# Designing a minibinder against elongation factor 1-beta

The target is elongation factor 1-beta from Candidatus Woesearchaeota, or possibly one domain of it.

Target sequence: MGVMIVTLRIMPEGVEINLEPIKKRAVEIVTEFGGRGCKAELNEVAFGLKAIMLMFSVDEKLGSTEKLEKKIAAIKGVSSAEVTDLRRAIG

Starting design, an 87-residue minibinder: DDDDDDEIKEAIEALIEFIEFLLAGDDNEEVRKVLEKLKELLEQVKENENAFDEAKKELEKFENFENEYVSFIIELIKELFEKIRKR

Backbone model:
Amino acid sequence: MGVMIVTLRIMPEGVEINLEPIKKRAVEIVTEFGGRGCKAELNEVAFGLKAIMLMFSVDEKLGSTEKLEKKIAAIKGVSSAEVTDLRRAIG
Amino acid sequence: DDDDDDEIKEAIEALIEFIEFLLAGDDNEEVRKVLEKLKELLEQVKENENAFDEAKKELEKFENFENEYVSFIIELIKELFEKIRKR
């Protein structure tokens, strides 16, 4: 019934971490969760450190994103994964 | 009602933000041009309810554009427009 637009930020453990495998795996995890249209972009945060930003839609009936965040945070080389924005696009 | 109008405007803004996120990526020029047009259609509907019928007609021009993100955004816009129509 309703559609939410989710923004999720992934912080790597350090500047030396290869972000491409993390990005690929995170998109797969989002898709398995039920996210649609997932796009990944890199944002510089500080001191050469880049975050991976994901934006995707979910059906609001899928519930909390906590399990998604924990699964992404468990990816090798990931320091944290947090939803930073949640907006209703279809109501 | 005013609450319904606010809800629709917020939904349009969410879709515009998603399009802006896609535009920040490194896409080809044709994809970028379509995304900019879709954003423009959403902005017109947000500002003027009289723009709805024309925006719906313009949206149909892009329904066969072969790009996964454009197709997905169009799907979301169509769903939003259907809810506006049913009011």
């Amino acid at each position: 019934m309703g559609v939410m637009i989710v923004t999720l930020r992934i912080m790597p453990e350090g500047v030396e971490i290869n972000l491409e495998p993390i990005k690929k795996r995170a998109v797969e995890i989002v898709t398995e969760f039920g996210g649609r249209g997932c796009k990944a972009e890199l944002n510089e945060v500080a001191f050469g450190l880049k975050a991976i930003m994901l934006m995707f839609s979910v059906d609001e009936k899928l519930g909390s994103t906590e399990k998604l965040e924990k699964k992404i945070a468990a990816i090798k080389g990931v320091s944290s994964a947090e939803v930073t924005d949640l907006r209703r696009a279809i109501g | 009602d005013d609450d319904d109008d606010d809800e629709i405007k917020e939904a349009i803004e969410a879709l515009i933000e998603f399009i802006e996120f896609l535009l920040a990526g490194d896409d080809n020029e044709e994809v970028r041009k379509v995304l900019e047009k879709l954003k423009e259609l959403l902005e017109q509907v947000k500002e003027n309810e009289n723009a709805f019928d024309e925006a719906k007609k313009e949206l149909e021009k892009f329904e066969n554009f072969e790009n996964e993100y454009v197709s997905f955004i169009i799907e979301l816009i169509k769903e939003l427009f259907e809810k506006i129509r049913k009011r």

The binder lays two helices against a site made mostly of strands. On helix 1, Ala11, Ala14 and Leu15 meet the target's Ala89, and Glu13 and Glu17 form salt bridges with its Arg87. Further along, binder Phe18 rests on target Ile5 and Met55, and binder Phe21 spreads over target Lys39, Glu41 and Met53 to Met55. On helix 4, Tyr69, Phe72 and Glu75 engage the target's stretch from Arg36 to Lys39, while the binder's Leu76, Glu79 and Lys83 gather around target Ile90.

Every complex here is a computer model, and every binding outcome is predicted from those models rather than measured. Each design is made from the running best and compared with it.

## Helix 1 and the target's strands

Q: How does the A14M design compare with the running best, the starting design, in affinity for the target?

A: It is predicted to fall short, and is set aside. Binder Ala14 sits against the target's Arg87 and Ala89. Methionine keeps both and also reaches target Ile5, but its long, flexible side chain may be more than this space comfortably holds.

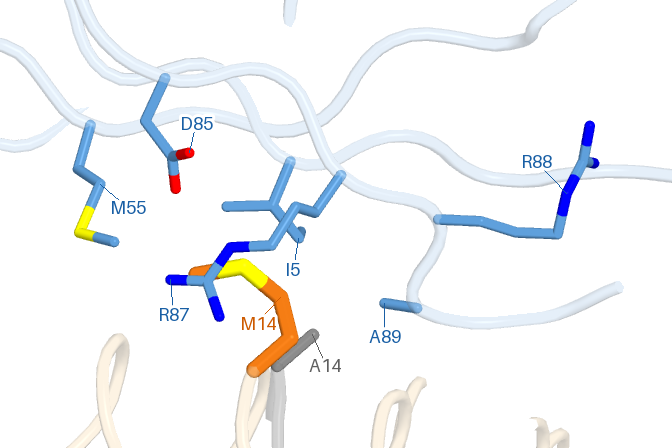
A14M beside target Ile5, Arg87 and Ala89, with the old side chain in gray, the new one in orange and the target's residues in blue. Only one of the repeated predictions is pictured each time, with dashes for its possible hydrogen bonds; the text counts only contacts that most of the models share.

Q: What is the net effect on binding of A14N/A24G/D27N?

A: A large predicted loss, with no reliable placement of the binder. Asn14 puts a polar amide where a methyl group met target Ala89. Gly24 may loosen the end of helix 1, and Asn27 removes the loop charge that paired with target Lys39. Any of these could contribute.

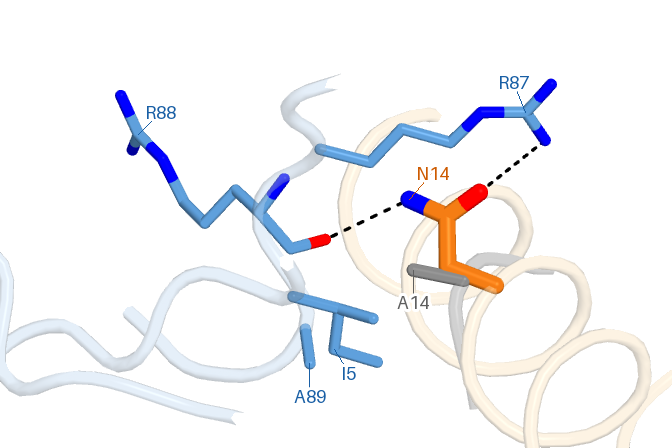
A14N with target Ile5, Arg87, Arg88 and Ala89.

Q: What happens to binding in the A11H/A14V design?

A: It is predicted to go up, and this becomes the running best. Binder His11 keeps alanine's contact with target Ala89 and extends to Arg88. Binder Val14 adds target Ile5 to its existing partners, Arg87 and Ala89. Methionine reached Ile5 too, so valine's compact shape may matter more than the contact itself, though the gain belongs to the pair.

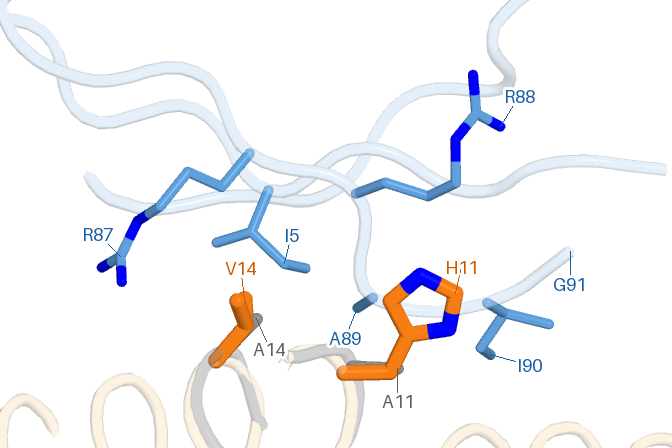
A11H and A14V with target Ile5 and Arg87 to Gly91.

## Where both helices meet the site

Q: Is the L15A/F18Y/L80M design a stronger binder?

A: No, it is predicted to be weaker. Shortening binder Leu15 gives up its contact with target Ala89. Tyr18 stays on target Met55 and hydrogen-bonds to the Gly37 backbone, but leaves Ile5. Binder Met80 settles against target Ile90, which leucine only grazed, and binder Lys83 reaches Gly91. These additions apparently fail to repay the nonpolar packing lost along helix 1.

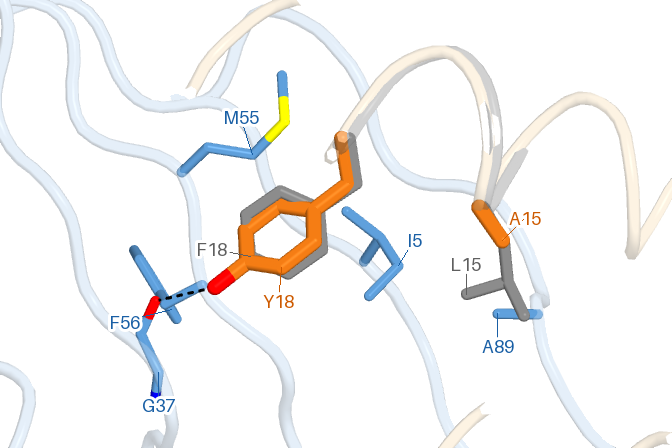
F18Y and L15A with target Ile5, Gly37, Met55 and Ala89.

Q: How does E75D change affinity for the target?

A: The prediction leaves it about unchanged, so Glu75 stays. The shorter aspartate on helix 4 loses the salt bridge to target Arg36, while binder Phe18 picks up target Phe56. The bridge seems to be worth little, as is common for charge pairs that compete with water.

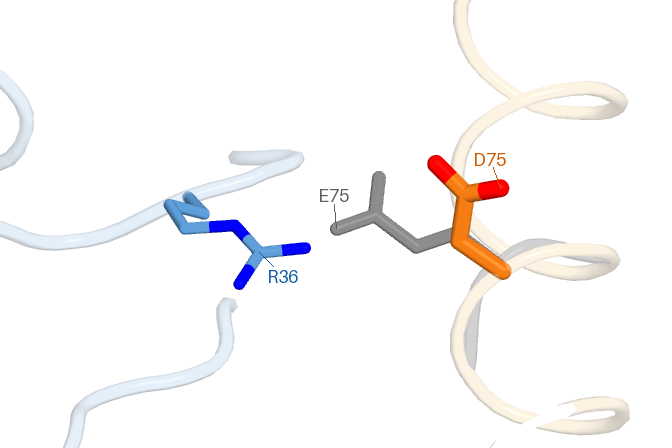
E75D and target Arg36.

Q: What would you expect if F18P/L22F/Y69M were applied to the binder?

A: Expect much weaker binding, as the model finds no convincing complex. Proline takes away the ring that covered target Ile5 and Met55, and tends to break a helix. Phe22 adds bulk where leucine met target Lys39, and Met69 lacks the hydroxyl tyrosine could offer the target's Cys38 backbone. Proline is the obvious suspect, but it is not tested alone.

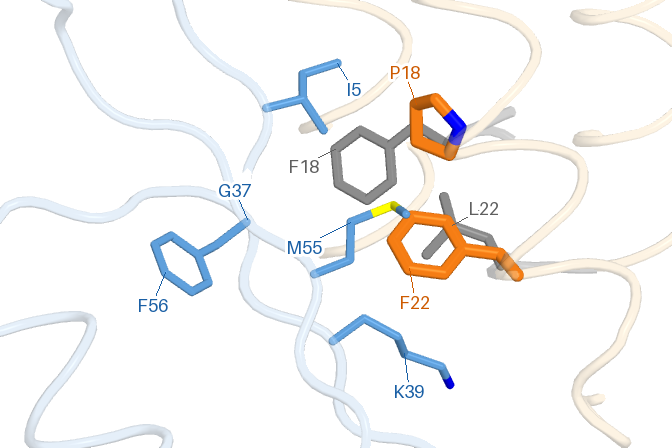
F18P and L22F with target Ile5, Lys39 and Met55.

Q: How does V14Q/L22D/L76I compare with the running best?

A: It falls far short in the prediction, and its position on the target is uncertain. Binder Val14 and Leu22 offered nonpolar surfaces to target Ile5 and Lys39, respectively, and both turn polar. Aspartate might seem a good partner for lysine, but leucine may be serving its hydrocarbon stem. Ile76 also changes the shape presented to target Ile90.

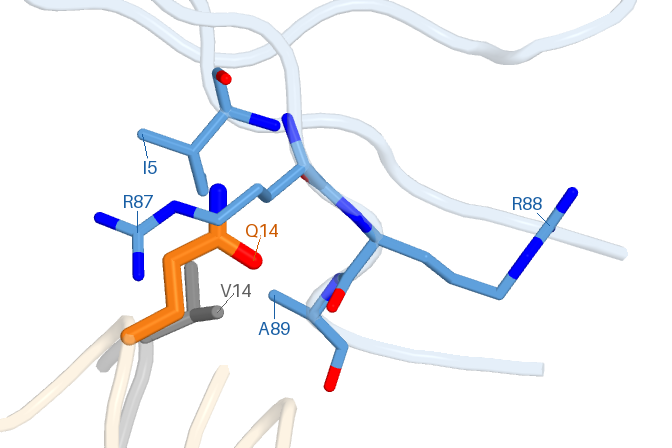
V14Q, laid onto the earlier design's pose, with target Ile5, Arg87 and Ala89.

## Helix 4 and the end of the target chain

Q: What is the net effect of G25S/L76N/K83Q?

A: A large net loss in modelled binding, although contacts are added. In the loop, binder Ser25 meets target Lys39, and binder Tyr69 gains Gly37. Asn76 and Gln83 both remain on target Ile90, and Gln83 hydrogen-bonds to the Gly91 backbone. The contacts do not explain the drop. A polar Asn76 against isoleucine, or a loop deprived of its flexible glycine, could be responsible.

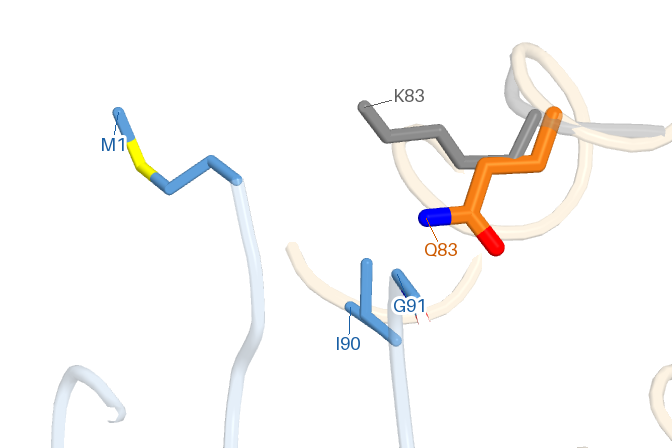
K83Q with target Met1, Ile90 and Gly91.

Q: What happens to binding with L76I/K83R?

A: It is predicted to go down sharply, conservative as both substitutions look. Binder Ile76 still touches target Ile90, whereas Arg83 leaves Ile90 for Gly91. Weaker cover of Ile90, or a poor fit of branched isoleucine in the helix, may be the cost. This design cannot separate the two.

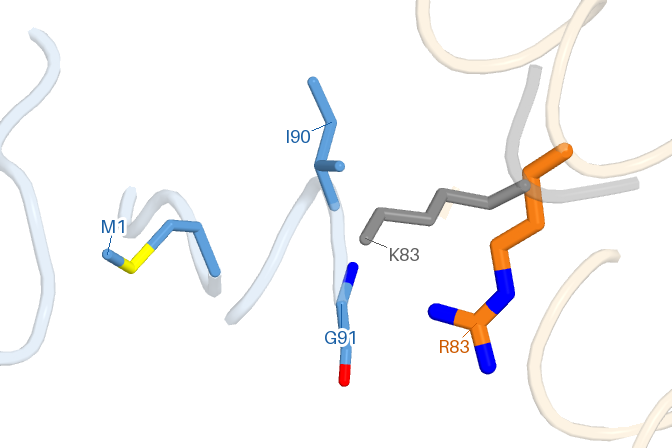
K83R with target Met1, Ile90 and Gly91.

## Helix 1 near the target's Lys39

Q: Is the L22V design a stronger binder?

A: No, it is predicted to bind about as well, and Leu22 is retained. Valine still rests on target Lys39. Nearby, binder Tyr69 gains packing on target Cys38, and binder Phe18 slips off Ile5. A smaller nonpolar side chain appears sufficient here.

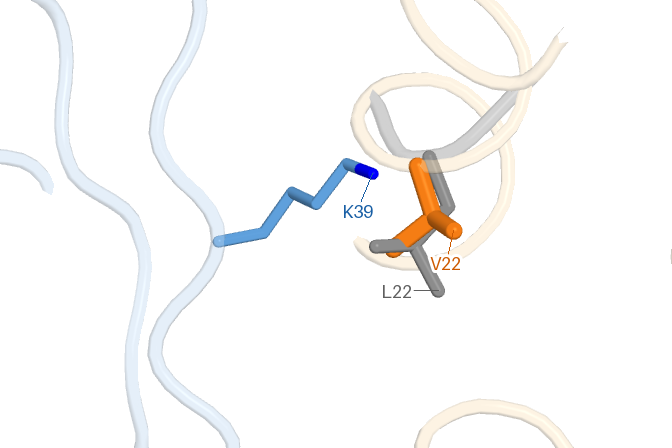
L22V and target Lys39.

Q: How does V14S/F21L change affinity?

A: It is predicted to lower it greatly, leaving no dependable binding arrangement. Binder Phe21 spanned the target's Lys39, Glu41, Met53 and Met55, a broad surface that leucine may be too small to cover. Serine also replaces the nonpolar valine next to target Ile5. Helix 1 plausibly loses its grip in both places.

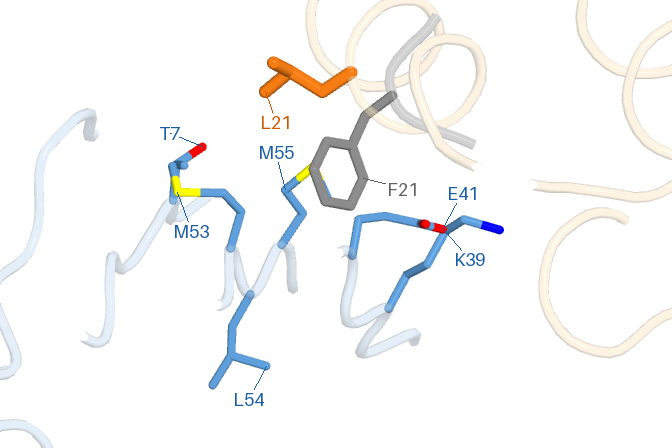
F21L with target Lys39, Glu41, Met53 and Met55.

## Helix 4 near the target's Gly91

Q: What would you expect from K83E?

A: Expect stronger binding, according to the model, and Glu83 joins the running best. Like lysine, it lies against target Ile90, but it also hydrogen-bonds to the Gly91 backbone. That bond may help. Gln83 made it too, in a design predicted to be much weaker, so either the negative charge also matters or that design's other substitutions masked the benefit.

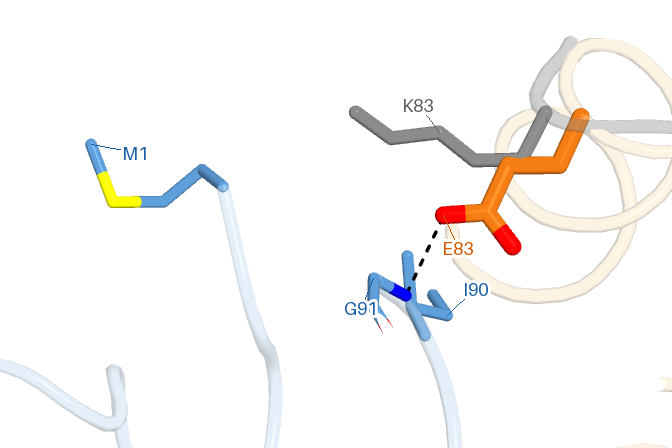
K83E with target Met1, Ile90 and Gly91.

## Position 14 and the wider binding face

Q: How does V14D/E75Y compare with the running best?

A: It is predicted to fall far short, with no trustworthy docked position. Tyr75 gives up the salt bridge to target Arg36, but E75D lost that at little cost. Suspicion therefore leans toward binder Asp14, which brings a charge toward target Ile5 and Ala89, even with Arg87 close by. Tyrosine's bulk remains a possible factor.

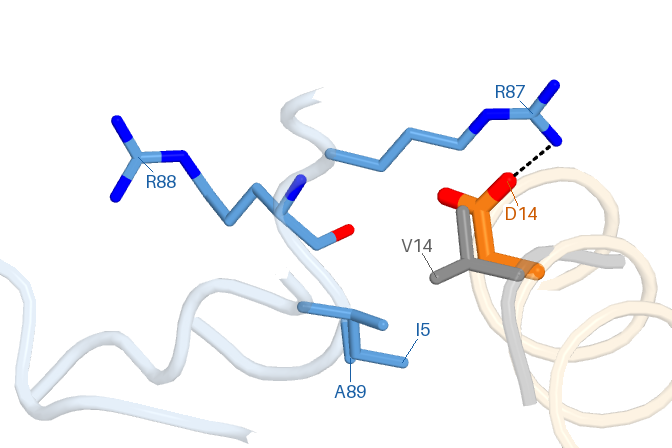
V14D with target Ile5, Arg87 and Ala89.

Q: What is the net effect of V14F/F21N/L76F?

A: A heavy predicted loss, and the model cannot place the binder with confidence. Phe14 may crowd the space by target Ile5 and Ala89, as methionine seemed to. Asn21 removes the ring that lay across target Met53 and Met55, and Phe76 adds bulk beside target Ile90. Their separate effects are unknown.

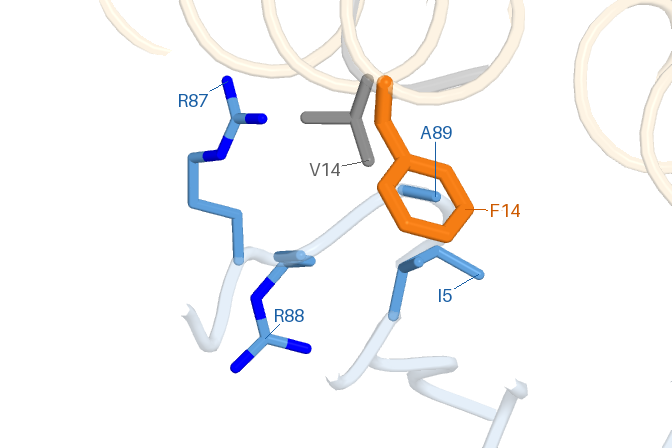
V14F, laid onto the earlier design's pose, with target Ile5, Arg87 and Ala89.

## The two ends of helix 1

Q: What happens to binding in the E7L design?

A: It is predicted to stay put, and the substitution is not kept. Binder Glu7 only brushes target Gly91, and leucine finds no lasting partner. Binder His11 gains a hydrogen bond to the target's Ala89 backbone, with no evident benefit. Position 7 appears to lie at the margin of the site.

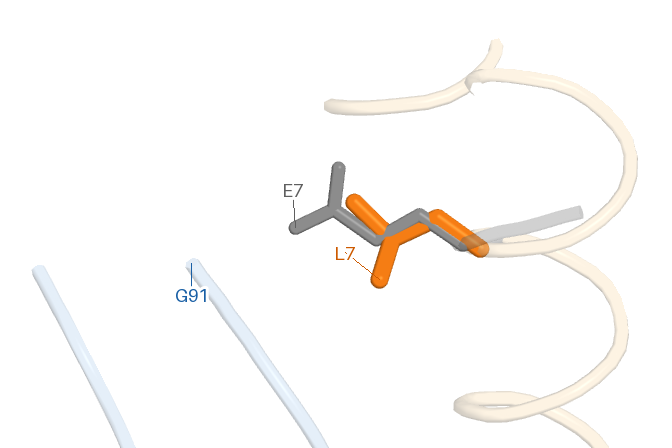
E7L and target Gly91.

Q: Is the E7I/E17D/A24R design a stronger binder?

A: Yes, it is predicted to be stronger, and all three substitutions carry forward. Binder Ile7 has no stable target contact, and Asp17 preserves the salt bridge to target Arg87. Where Ala24 hardly reached target Glu41, arginine lies along it and hydrogen-bonds to Asn43 and the Leu42 backbone. The bond from binder His11 to target Ala89 appears again, but it came with no gain in E7L. Arg24 is thus the likeliest contributor, though no design isolates it.

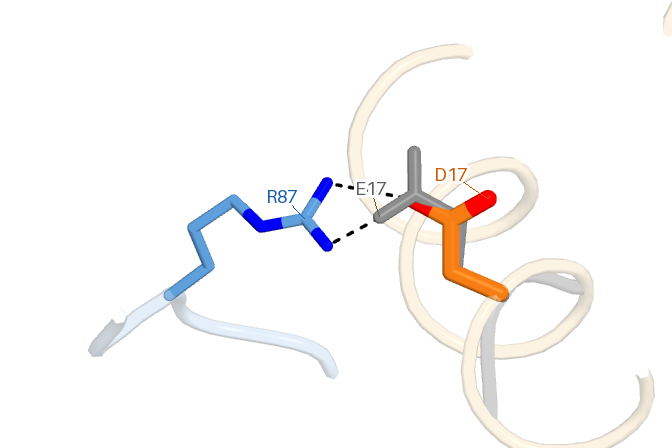
E17D and target Arg87.

## Side chains facing the target's sheet

Q: How does L76Y change affinity?

A: It is predicted to lower it, so Leu76 stays. In the running best, this leucine only skims target Val3, Ile5 and Ile90. Tyrosine presses on Val3, Ser57 and Ile90 and hydrogen-bonds to Ser57. Binder Phe18 and Tyr69 gain target Phe56 and Gly37, respectively, while binder His11 loses its bond to Ala89. The larger ring may shift the binder's seating, but the contacts alone do not account for the decline.

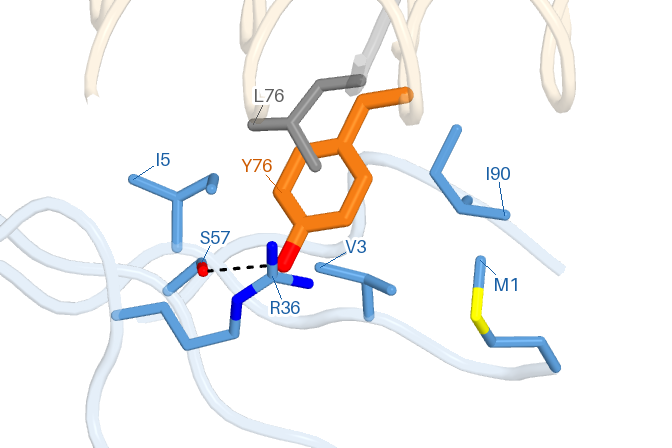
L76Y with target Val3, Ile5, Ser57 and Ile90.

Q: What would you expect from F21K/E75Y/L80V?

A: Expect far weaker binding, and the running best stands. Binder Lys21 holds only target Met55, giving up Lys39, Glu41 and Met53. Tyr75 trades the salt bridge with target Arg36 for a glancing touch, and Val80 stays as peripheral as leucine. Binder Arg24 and Gly25 lose their hydrogen bonds to target Asn43 and Glu41, while binder His11 moves its bond from Ala89 to Gly91 and Val14 gains Arg88. Losing the Phe21 ring plausibly unseats the far end of helix 1.

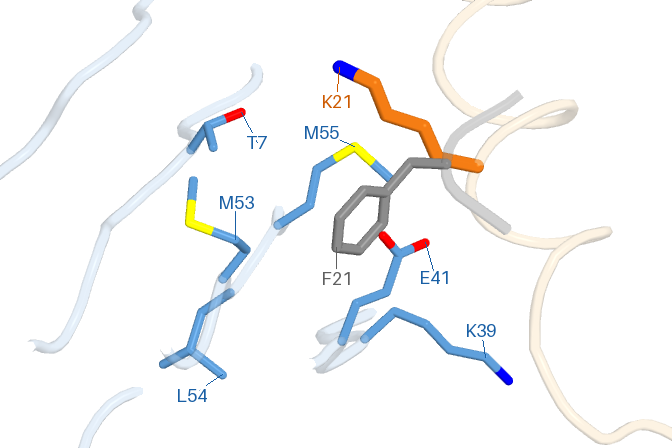
F21K with target Lys39, Glu41, Met53 and Met55.

## What this target wants from a binder

The best design overall carries E7I/A11H/A14V/E17D/A24R/K83E. It is predicted to bind far better than the starting design, and its interface is modelled with confidence.

Its sequence: DDDDDDIIKEHIEVLIDFIEFLLRGDDNEEVRKVLEKLKELLEQVKENENAFDEAKKELEKFENFENEYVSFIIELIKELFEEIRKR

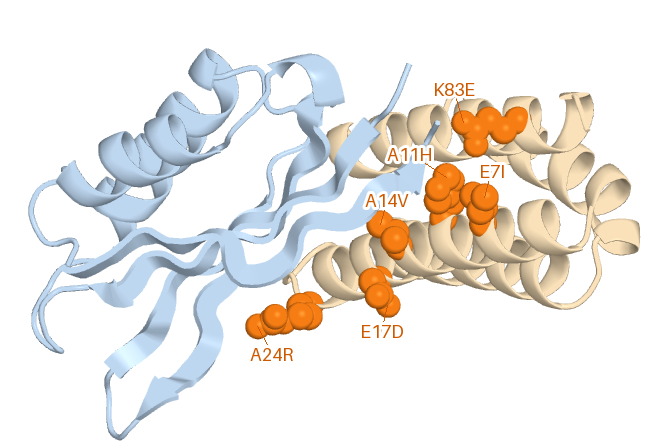
The whole final complex, with the target in pale blue, the binder in pale orange and the side chains that differ from the start as orange spheres.

The predictions favor a nonpolar core on helix 1. Binder position 14 suits a compact side chain such as valine, facing target Ile5, Arg87 and Ala89, with His11 and Leu15 alongside. Phe18 and Phe21 cover the surface around target Met55. Every design replacing either ring fares worse, though always with other substitutions present. Position 22 accepts leucine or valine against target Lys39.

Around that core, the predictions favor polar side chains that reach the target's backbone: Glu83 at Gly91, supported by a single substitution, and Arg24 at Leu42, supported as part of a group. An acidic residue at binder position 17 keeps the pairing with target Arg87. On helix 4, Tyr69 and Phe72 hold the target's Arg36 to Lys39 stretch, and leucine is the best-supported choice at 76. Position 7 and the salt bridge from position 75 appear to matter little.

The predictions weigh against long, bulky or polar residues at binder position 14, proline in helix 1, loss of the ring at 21, and tyrosine at 76. Extra contacts alone are a poor guide, since both Met14 and Tyr76 touch more of the target yet lower the predicted affinity.